The target was chorismate pyruvate-lyase from Elstera cyanobacteriorum, possibly only one domain of it. Structures and binding outcomes alike were computed; none were measured.

Target sequence: MPWSLSLPSDASPLTVRWLTATGALTAHLETLGRVRLQVLRETLGPAAPDETAGPAAAAPGRYFIREVLMAIDGTPAVAARSLVPDGDGGPWAAVKTLRTTPLAKILYTPETTRTPFAFAALEATMALRGVTRPFIDGEHALLARRSVFTRAGVPILVSEAFLPGFWAIAA

The starting design was a minibinder of 64 residues.

Starting binder sequence: MAEVEWYAFEAINYASMLQEHIENFLKHPPKDPKERKEWVKLAKLYVKDFLDALEELEKALEAL

Co-folded model of the target and the binder:
Amino acid sequence: MPWSLSLPSDASPLTVRWLTATGALTAHLETLGRVRLQVLRETLGPAAPDETAGPAAAAPGRYFIREVLMAIDGTPAVAARSLVPDGDGGPWAAVKTLRTTPLAKILYTPETTRTPFAFAALEATMALRGVTRPFIDGEHALLARRSVFTRAGVPILVSEAFLPGFWAIAA
Amino acid sequence: MAEVEWYAFEAINYASMLQEHIENFLKHPPKDPKERKEWVKLAKLYVKDFLDALEELEKALEAL
């Protein structure tokens, strides 16, 4: 499923509730259990081809790319990916030093706007590029959402893919 | 065992980040002296993160 502003018409109420939940995803996840975060990858590189097309897309260019895993009670639940324009300083400089702090801690300020969510079903290897973890299985599609946050005219792309463990917990 | 796996994966992730950081350097070495200095600083940070993860792994193993 390519990136779209709509979830499939046959999406379950559970799917609709979680993929359209506004505000800090980590806060929503904490209602299910203890949330912990690991940094999976940080690198400089281009946006992926699907990230430059469709709704809530990034411009072509070079980005600081940060990928994190959020686990609930030790179970991998959400993989998140952010694309921050490469450059010195700027309104998103704190992303480069977040370490294990959730991105949500710096996203929601009065100076920051966000596009509506776009949704996709991603192959696991596309959602978590370069990550080697046992929970990644290329045979299963992952439901994902993304939006573009803008602060002082500078956009970042944030996407979250919901892993099989999340659906097991949330059911 | 869940804490052992958590910190083992953390260590793997930082080792992989360091490896990719060095591979990118070999492909596209920074030309500017300021960029070279920042490159080294980040490489050292990944080493520190790896060692920190090993310390937590050691504690988790001792708690078994």

In the starting model, helix 1 of the binder lay along target strand residues Arg36 to Thr43. Near its beginning, binder Glu3 formed a salt bridge with target Arg36, Tyr7 hydrogen-bonded to the same arginine, and Trp6 packed across Arg36, Leu37, Gln38 and Ala71. Further along, Asn13 reached Gln38, Val39 and Leu40, Met17 covered Val39, Arg41 and Glu42, and Glu20 paired with Arg41 and hydrogen-bonded to Thr43, as did Asn24. Helix 2 added less: Tyr46 hydrogen-bonded to target Glu42, and Asp49 formed a salt bridge with target Arg99.

## Round 1: p.Glu20Gln

The interaction made by the p.Glu20Gln variant was predicted to lose a great deal of strength against the template. Glu20, on helix 1, had paired with target Arg41 and touched Thr43. With glutamine, the model gave no dependable binding arrangement. Glutamine is similar in size but uncharged, so the lost charge opposite Arg41 probably mattered. The template stayed unchanged.

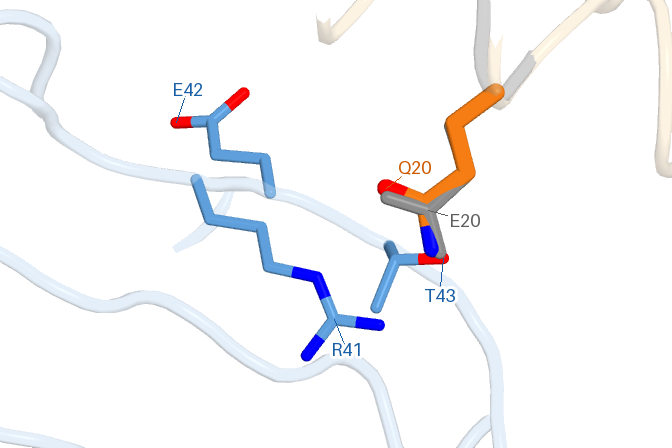
p.Glu20Gln laid onto the earlier pose, with the old side chain gray, the new one orange and target Arg41, Glu42 and Thr43 blue. Dashes in these pictures mark polar contacts in a single prediction; the text follows the consensus of the predictions, so the two can differ.

## Round 2: p.Glu10Thr and p.Asn24Trp

After p.Glu10Thr with p.Asn24Trp, the binder was predicted to hold the target more loosely than the template did. Thr10 hydrogen-bonded to target Gln38, where Glu10 had only packed. Trp24 gave up the hydrogen bond to Thr43 and lay against Leu44 and Arg62 instead. That lost polar contact may have contributed, but the pair was not separated. Neither replacement was kept.

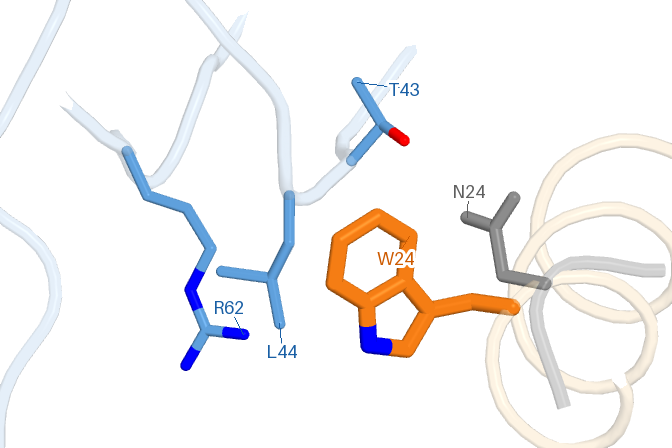
p.Asn24Trp with target Thr43, Leu44 and Arg62.

## Round 3: p.Asn13Met and p.Tyr46Leu

Entry: p.Asn13Met with p.Tyr46Leu, binder against the target, a large predicted regression from the template. Asn13 had hydrogen-bonded to the Gln38 side chain and the Val39 backbone, and Tyr46 to Glu42. Both new side chains are nonpolar and cannot make such bonds, a likely reason that no reliable pose emerged. Which loss weighed more is unknown. The template stood.

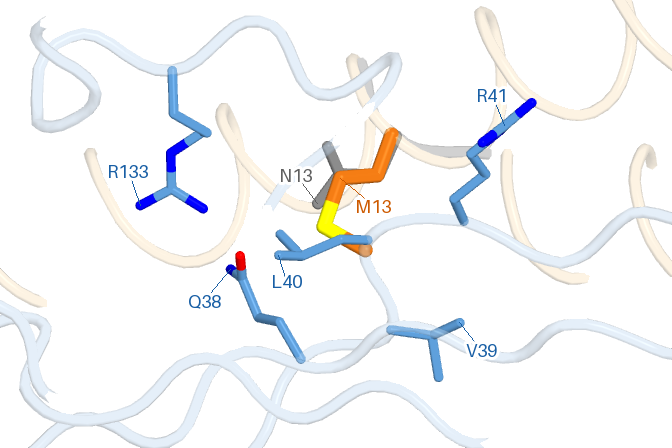
p.Asn13Met laid onto the earlier pose, with target Gln38, Val39, Leu40, Arg41 and Arg133.

## Round 4: p.Glu20Asp and p.Asn24Tyr

Versus the template, p.Glu20Asp with p.Asn24Tyr was predicted to bind worse. Asp20 kept the negative charge but made no lasting contact with the target; its side chain is shorter than glutamate's and may not have reached Arg41. Tyr24 swapped the Thr43 hydrogen bond for one to Arg62 and packed on Leu44. The replacements were tested only together, and both were dropped.

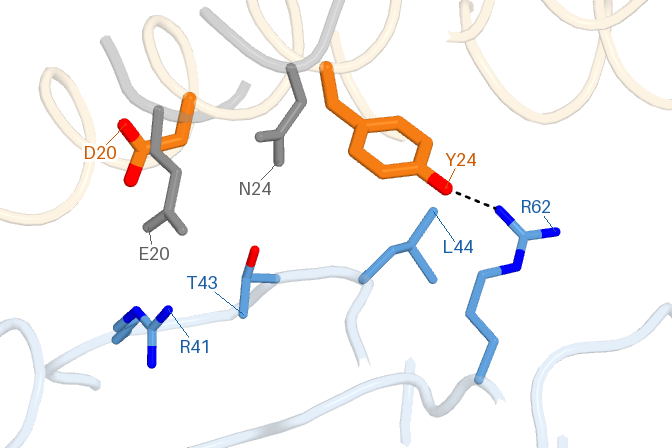
p.Asn24Tyr and p.Glu20Asp with target Arg41, Thr43, Leu44 and Arg62.

## Round 5: p.Tyr7Asp and p.Tyr14Phe

The interaction made by the p.Tyr7Asp and p.Tyr14Phe variant was predicted to lose strength against the template. Tyr7 had hydrogen-bonded to target Arg36; Asp7 made only slight contact with it, perhaps because it is smaller. Phe14 packed on Val39, which Tyr14 had only grazed. Elsewhere, Asn13 lost its bond to the Val39 backbone and Asn24 its bond to Thr43. The shares of the two replacements remain unresolved, and the template did not change.

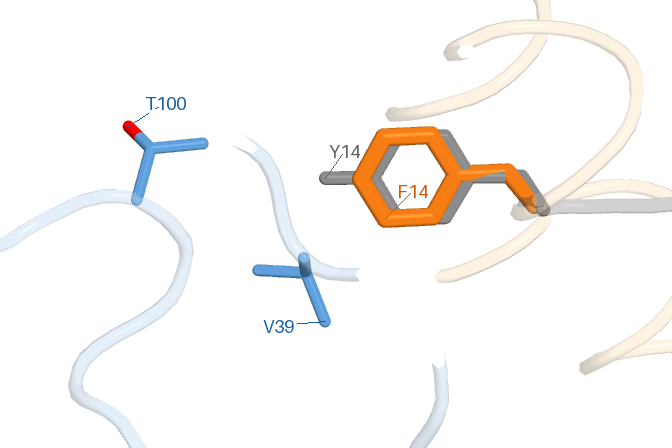
p.Tyr14Phe with target Val39 and Thr100.

## Round 6: p.Trp6Tyr

After p.Trp6Tyr, the binder was predicted to hold the target much more loosely than the template did. Trp6 had covered Arg36, Leu37, Gln38 and Ala71, while its backbone hydrogen-bonded to Gln38. Tyrosine, also aromatic but smaller, left the model without a credible pose. The lost surface is a plausible cause. Trp6 remained in the template.

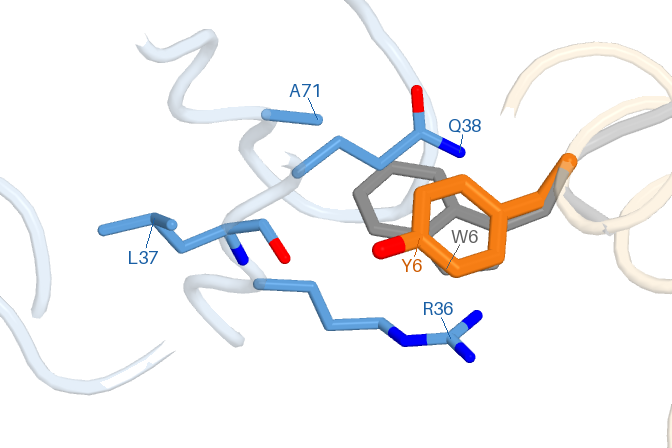
p.Trp6Tyr laid onto the earlier pose, with target Arg36, Leu37, Gln38 and Ala71.

## Round 7: p.Glu10Pro

Entry: p.Glu10Pro, binder against the target, a large predicted regression from the template. Pro10 still packed on target Gln38, Tyr14 now packed on Val39, and the backbone of Met1 gained a hydrogen bond to that of Gly74. The contacts therefore do not account for the result. Proline fits poorly within a helix, so strain in helix 1 is one possible explanation. Glu10 stayed.

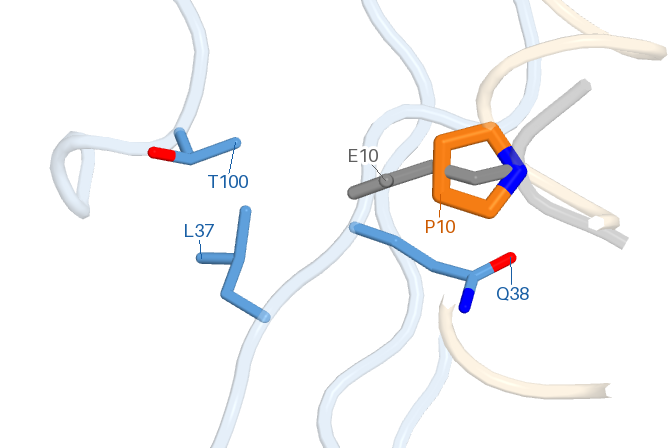
p.Glu10Pro with target Leu37, Gln38 and Thr100.

## Round 8: p.Tyr14Glu and p.Lys34Met

Versus the template, p.Tyr14Glu with p.Lys34Met was predicted to bind much worse. Glu14 formed a salt bridge with target Arg99, and Tyr46 came to pack on that arginine. Met34 lost the light touch that Lys34 had made on Asp88, and the whole pose shifted. The new salt bridge evidently did not offset the other changes, though the contacts do not show which replacement did the harm. Neither was carried forward.

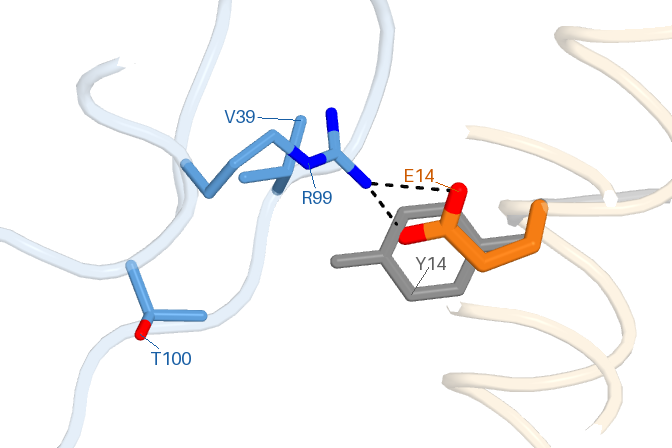
p.Tyr14Glu with target Val39, Arg99 and Thr100.

## Round 9: p.Asn13Tyr and p.Asp52Glu

The interaction made by the p.Asn13Tyr and p.Asp52Glu variant was predicted to lose a great deal of strength against the template. Asn13 had bonded to Gln38 and the Val39 backbone and packed on Leu40, whereas Asp52 had no steady contact to lose. No convincing pose was found. Tyrosine is much bulkier than asparagine and may have crowded this site, but the pair was not tested apart. The template was retained.

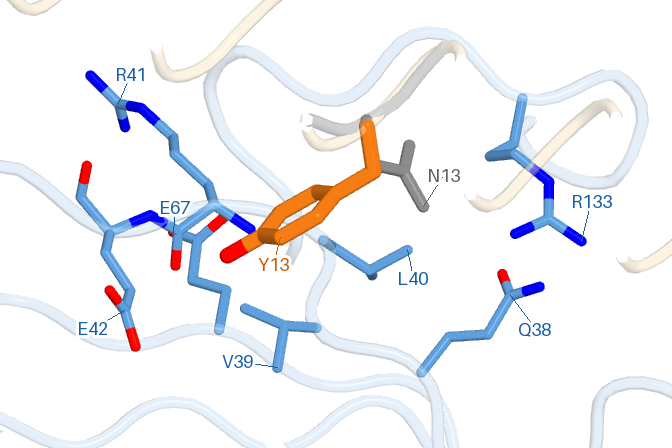
p.Asn13Tyr laid onto the earlier pose, with target Gln38, Val39, Leu40, Arg41, Glu42, Glu67 and Arg133.

## Round 10: p.Glu10Asp

After p.Glu10Asp, the binder was predicted to hold the target more tightly than the template did. Asp10 still packed on target Gln38 and also hydrogen-bonded to it, while Asn13 gave up its own bond to Gln38. On helix 2, Asp52 gained a salt bridge with Arg99. That additional pairing of opposite charges may have helped. Asp10 entered the template.

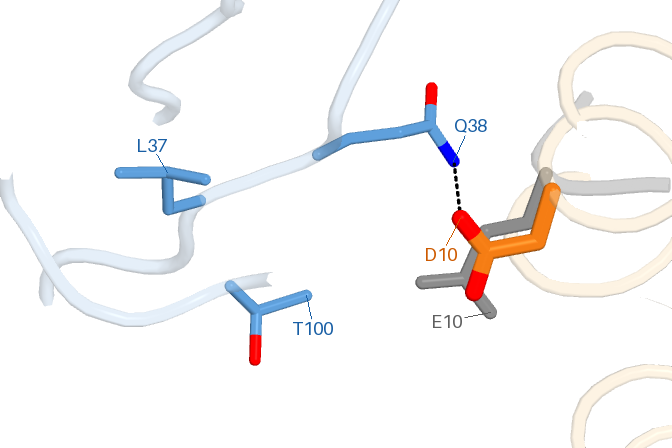
p.Glu10Asp with target Leu37, Gln38 and Thr100.

## Round 11: p.Tyr14Leu and p.Asp49Ser

Entry: p.Tyr14Leu with p.Asp49Ser, binder against the target, a large predicted regression from the template. Tyr14 had been packing on Val39; Leu14 packed on Arg41 in a different overall pose. Ser49 only brushed Pro134, and being uncharged it could not replace Asp49's salt bridge with Arg99. That loss may have contributed, although the two replacements were not separated. Both were discarded.

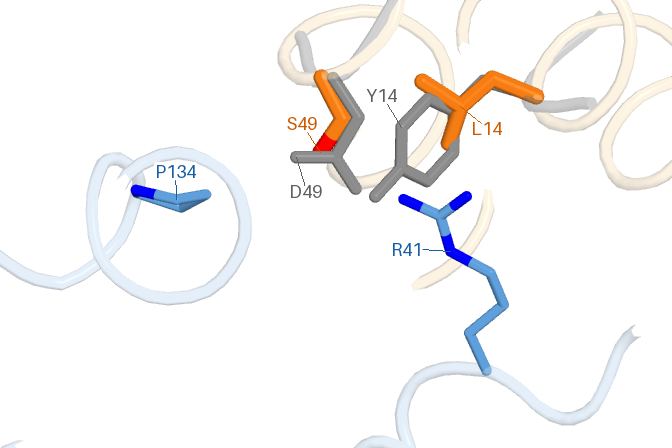
p.Tyr14Leu and p.Asp49Ser in the new pose, the old binder laid onto it, with target Arg41 and Pro134.

## Round 12: p.Asp10Tyr and p.Glu20Tyr

Versus the template, p.Asp10Tyr with p.Glu20Tyr was predicted to bind much worse. Asp10 had contacted Gln38, and Glu20 had bridged to Arg41 and bonded to Thr43. Tyrosine at both sites removed two negative charges and added bulk, and the model found no trustworthy pose. Losing the charge opposite Arg41 is a likely factor, but not an isolated one. The template kept Asp10 and Glu20.

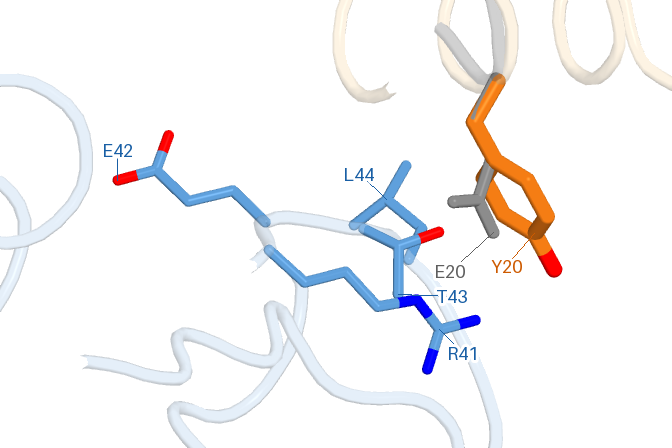
p.Glu20Tyr laid onto the earlier pose, with target Arg41, Glu42, Thr43 and Leu44.

## Round 13: p.Met17Arg and p.Tyr46Ile

The interaction made by the p.Met17Arg and p.Tyr46Ile variant was predicted to lose a great deal of strength against the template. Met17 had packed on Val39, Arg41 and Glu42; Tyr46 had packed on Glu42 and hydrogen-bonded to it. Arg17 placed a positive charge in an area containing target Arg41, and Ile46 could not hydrogen-bond through its side chain. Either might explain the absence of a confident pose. Both were rejected.

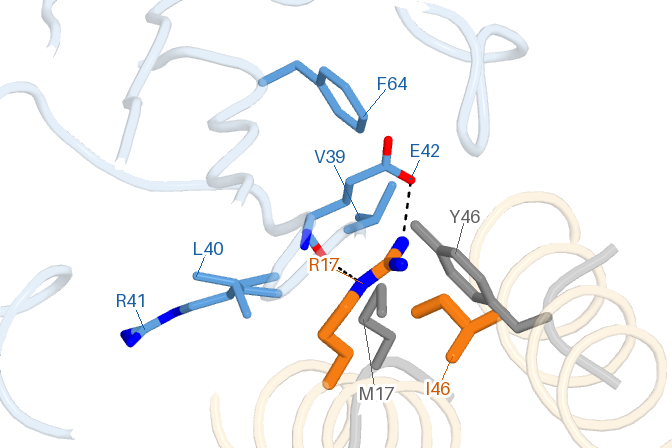
p.Met17Arg and p.Tyr46Ile with target Val39, Leu40, Arg41, Glu42 and Phe64.

## Round 14: p.Met17Asp

After p.Met17Asp, the binder was predicted to hold the target much more loosely than the template did. This replacement, made alone, exchanged the long, nonpolar Met17 for a short, charged side chain, and again no reliable pose resulted. Lost packing over Val39, Arg41 and Glu42 is the probable reason. Met17 stayed.

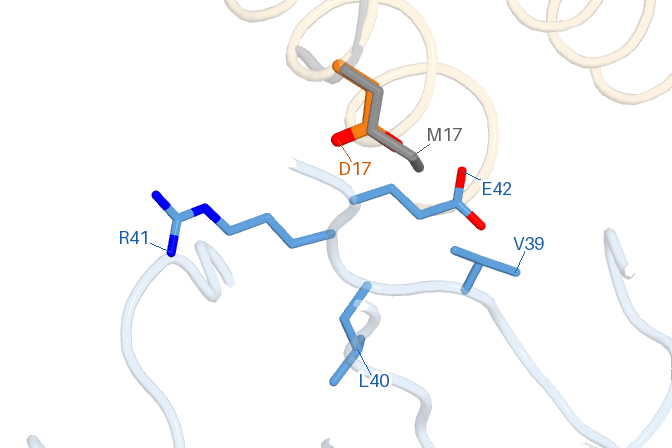
p.Met17Asp laid onto the earlier pose, with target Val39, Leu40, Arg41 and Glu42.

## Round 15: p.Phe9Arg and p.Leu45Gln

Entry: p.Phe9Arg with p.Leu45Gln, binder against the target, a predicted improvement on the template. Phe9 had packed on target Arg133; Arg9 packed on Gln38. On helix 2, Leu45 had merely grazed Thr97, whereas Gln45 packed on Arg99 and hydrogen-bonded to it. Binder Lys48 also no longer sat close to Arg99, easing a like-charge clash. The polar contact from Gln45 may have helped, but credit cannot be divided. Both replacements joined the template.

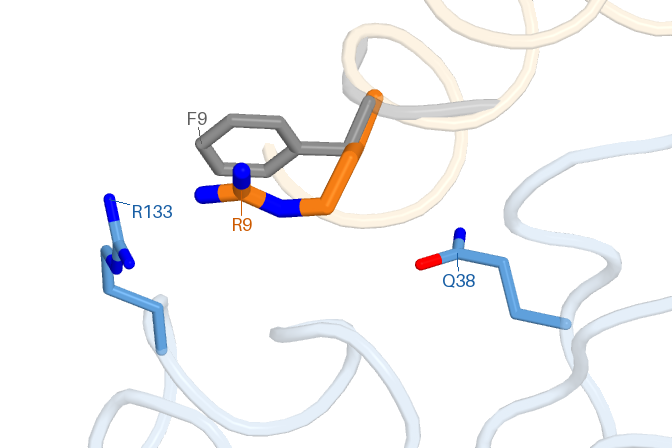
p.Phe9Arg with target Gln38 and Arg133.

## Round 16: p.Ala2Ser and p.Asp32Ser

Versus the template, p.Ala2Ser with p.Asp32Ser was predicted to bind better. Position 2 had no steady target contact before or after. Asp32, in a binder loop, had sat near target Asp88; Ser32 touched it lightly without the like charge, a plausible source of relief. The Met1 backbone gained a hydrogen bond to the Gly74 backbone, while Asp10 lost its bond to Gln38. The pair was not split, and both serines were carried forward.

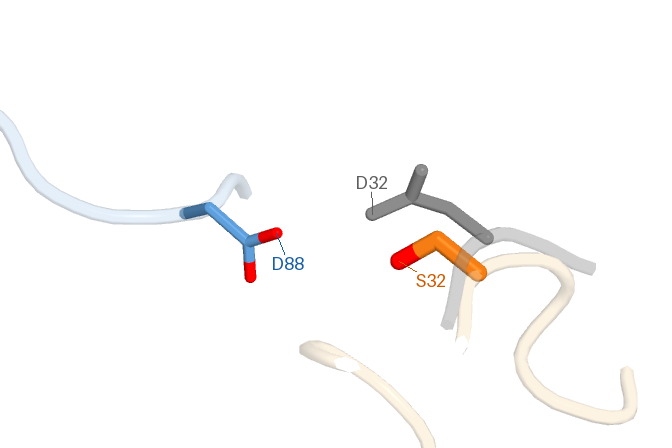
p.Asp32Ser with target Asp88.

## Round 17: p.Asp49His

The interaction made by the p.Asp49His variant was predicted to lose strength against the template. Asp49 had formed a salt bridge with target Arg99; His49 packed on that arginine instead. Asp52 picked up a salt bridge there, but Gln45 lost its packing. Asp49's negative charge seems the better match for Arg99 at this position. Asp49 was kept.

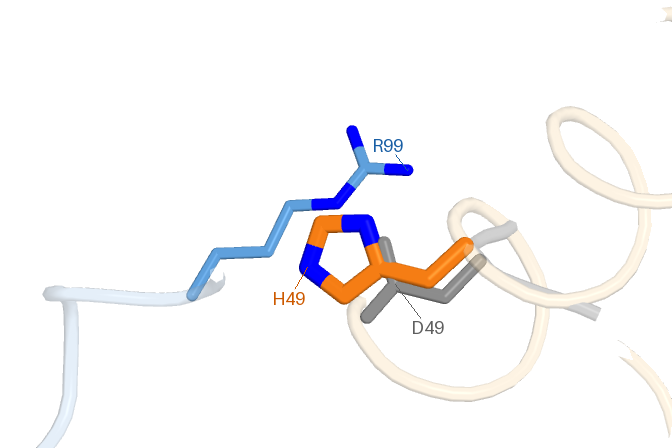
p.Asp49His with target Arg99.

The best design was therefore the template from round 16, carrying p.Glu10Asp, p.Phe9Arg, p.Leu45Gln, p.Ala2Ser and p.Asp32Ser. It was predicted to bind far better than the starting design.

Final binder sequence: MSEVEWYARDAINYASMLQEHIENFLKHPPKSPKERKEWVKLAKQYVKDFLDALEELEKALEAL

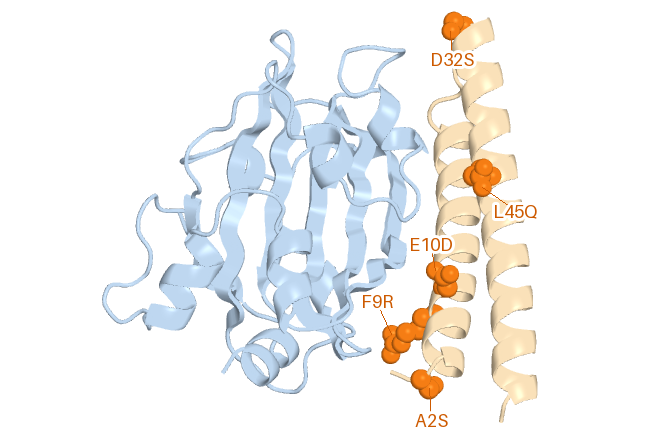
The whole final complex, target pale blue and binder pale orange, with side chains that differ from the start as orange spheres.

## What this target wants from a binder

The predictions favor a helix along target residues 36 to 43 that alternates packing with matched polar contacts. Position 6 wants tryptophan's broad aromatic surface, since even tyrosine fell far short. Position 17 wants a long, nonpolar side chain such as methionine; aspartate alone failed badly, and arginine fared no better in a pair. Position 20 wants glutamate opposite Arg41: losing the charge was costly, and the shorter aspartate did not help in its pair.

Asparagine at 13 and 24, and tyrosine at 7, 14 and 46, look worth keeping, but their replacements were tried only in pairs, so this advice is less certain. At position 10, aspartate was favored over glutamate, and proline is best avoided.

Around Arg99, helix 2 should offer negative or polar side chains: aspartate at 49 outdid histidine, and glutamine at 45 came with an improvement shared with Arg9. Near Asp88, avoiding another negative charge seems sensible, though Ser32 was tested only alongside Ser2. Finally, a new contact is no guarantee: several variants gained one and were still predicted to bind worse.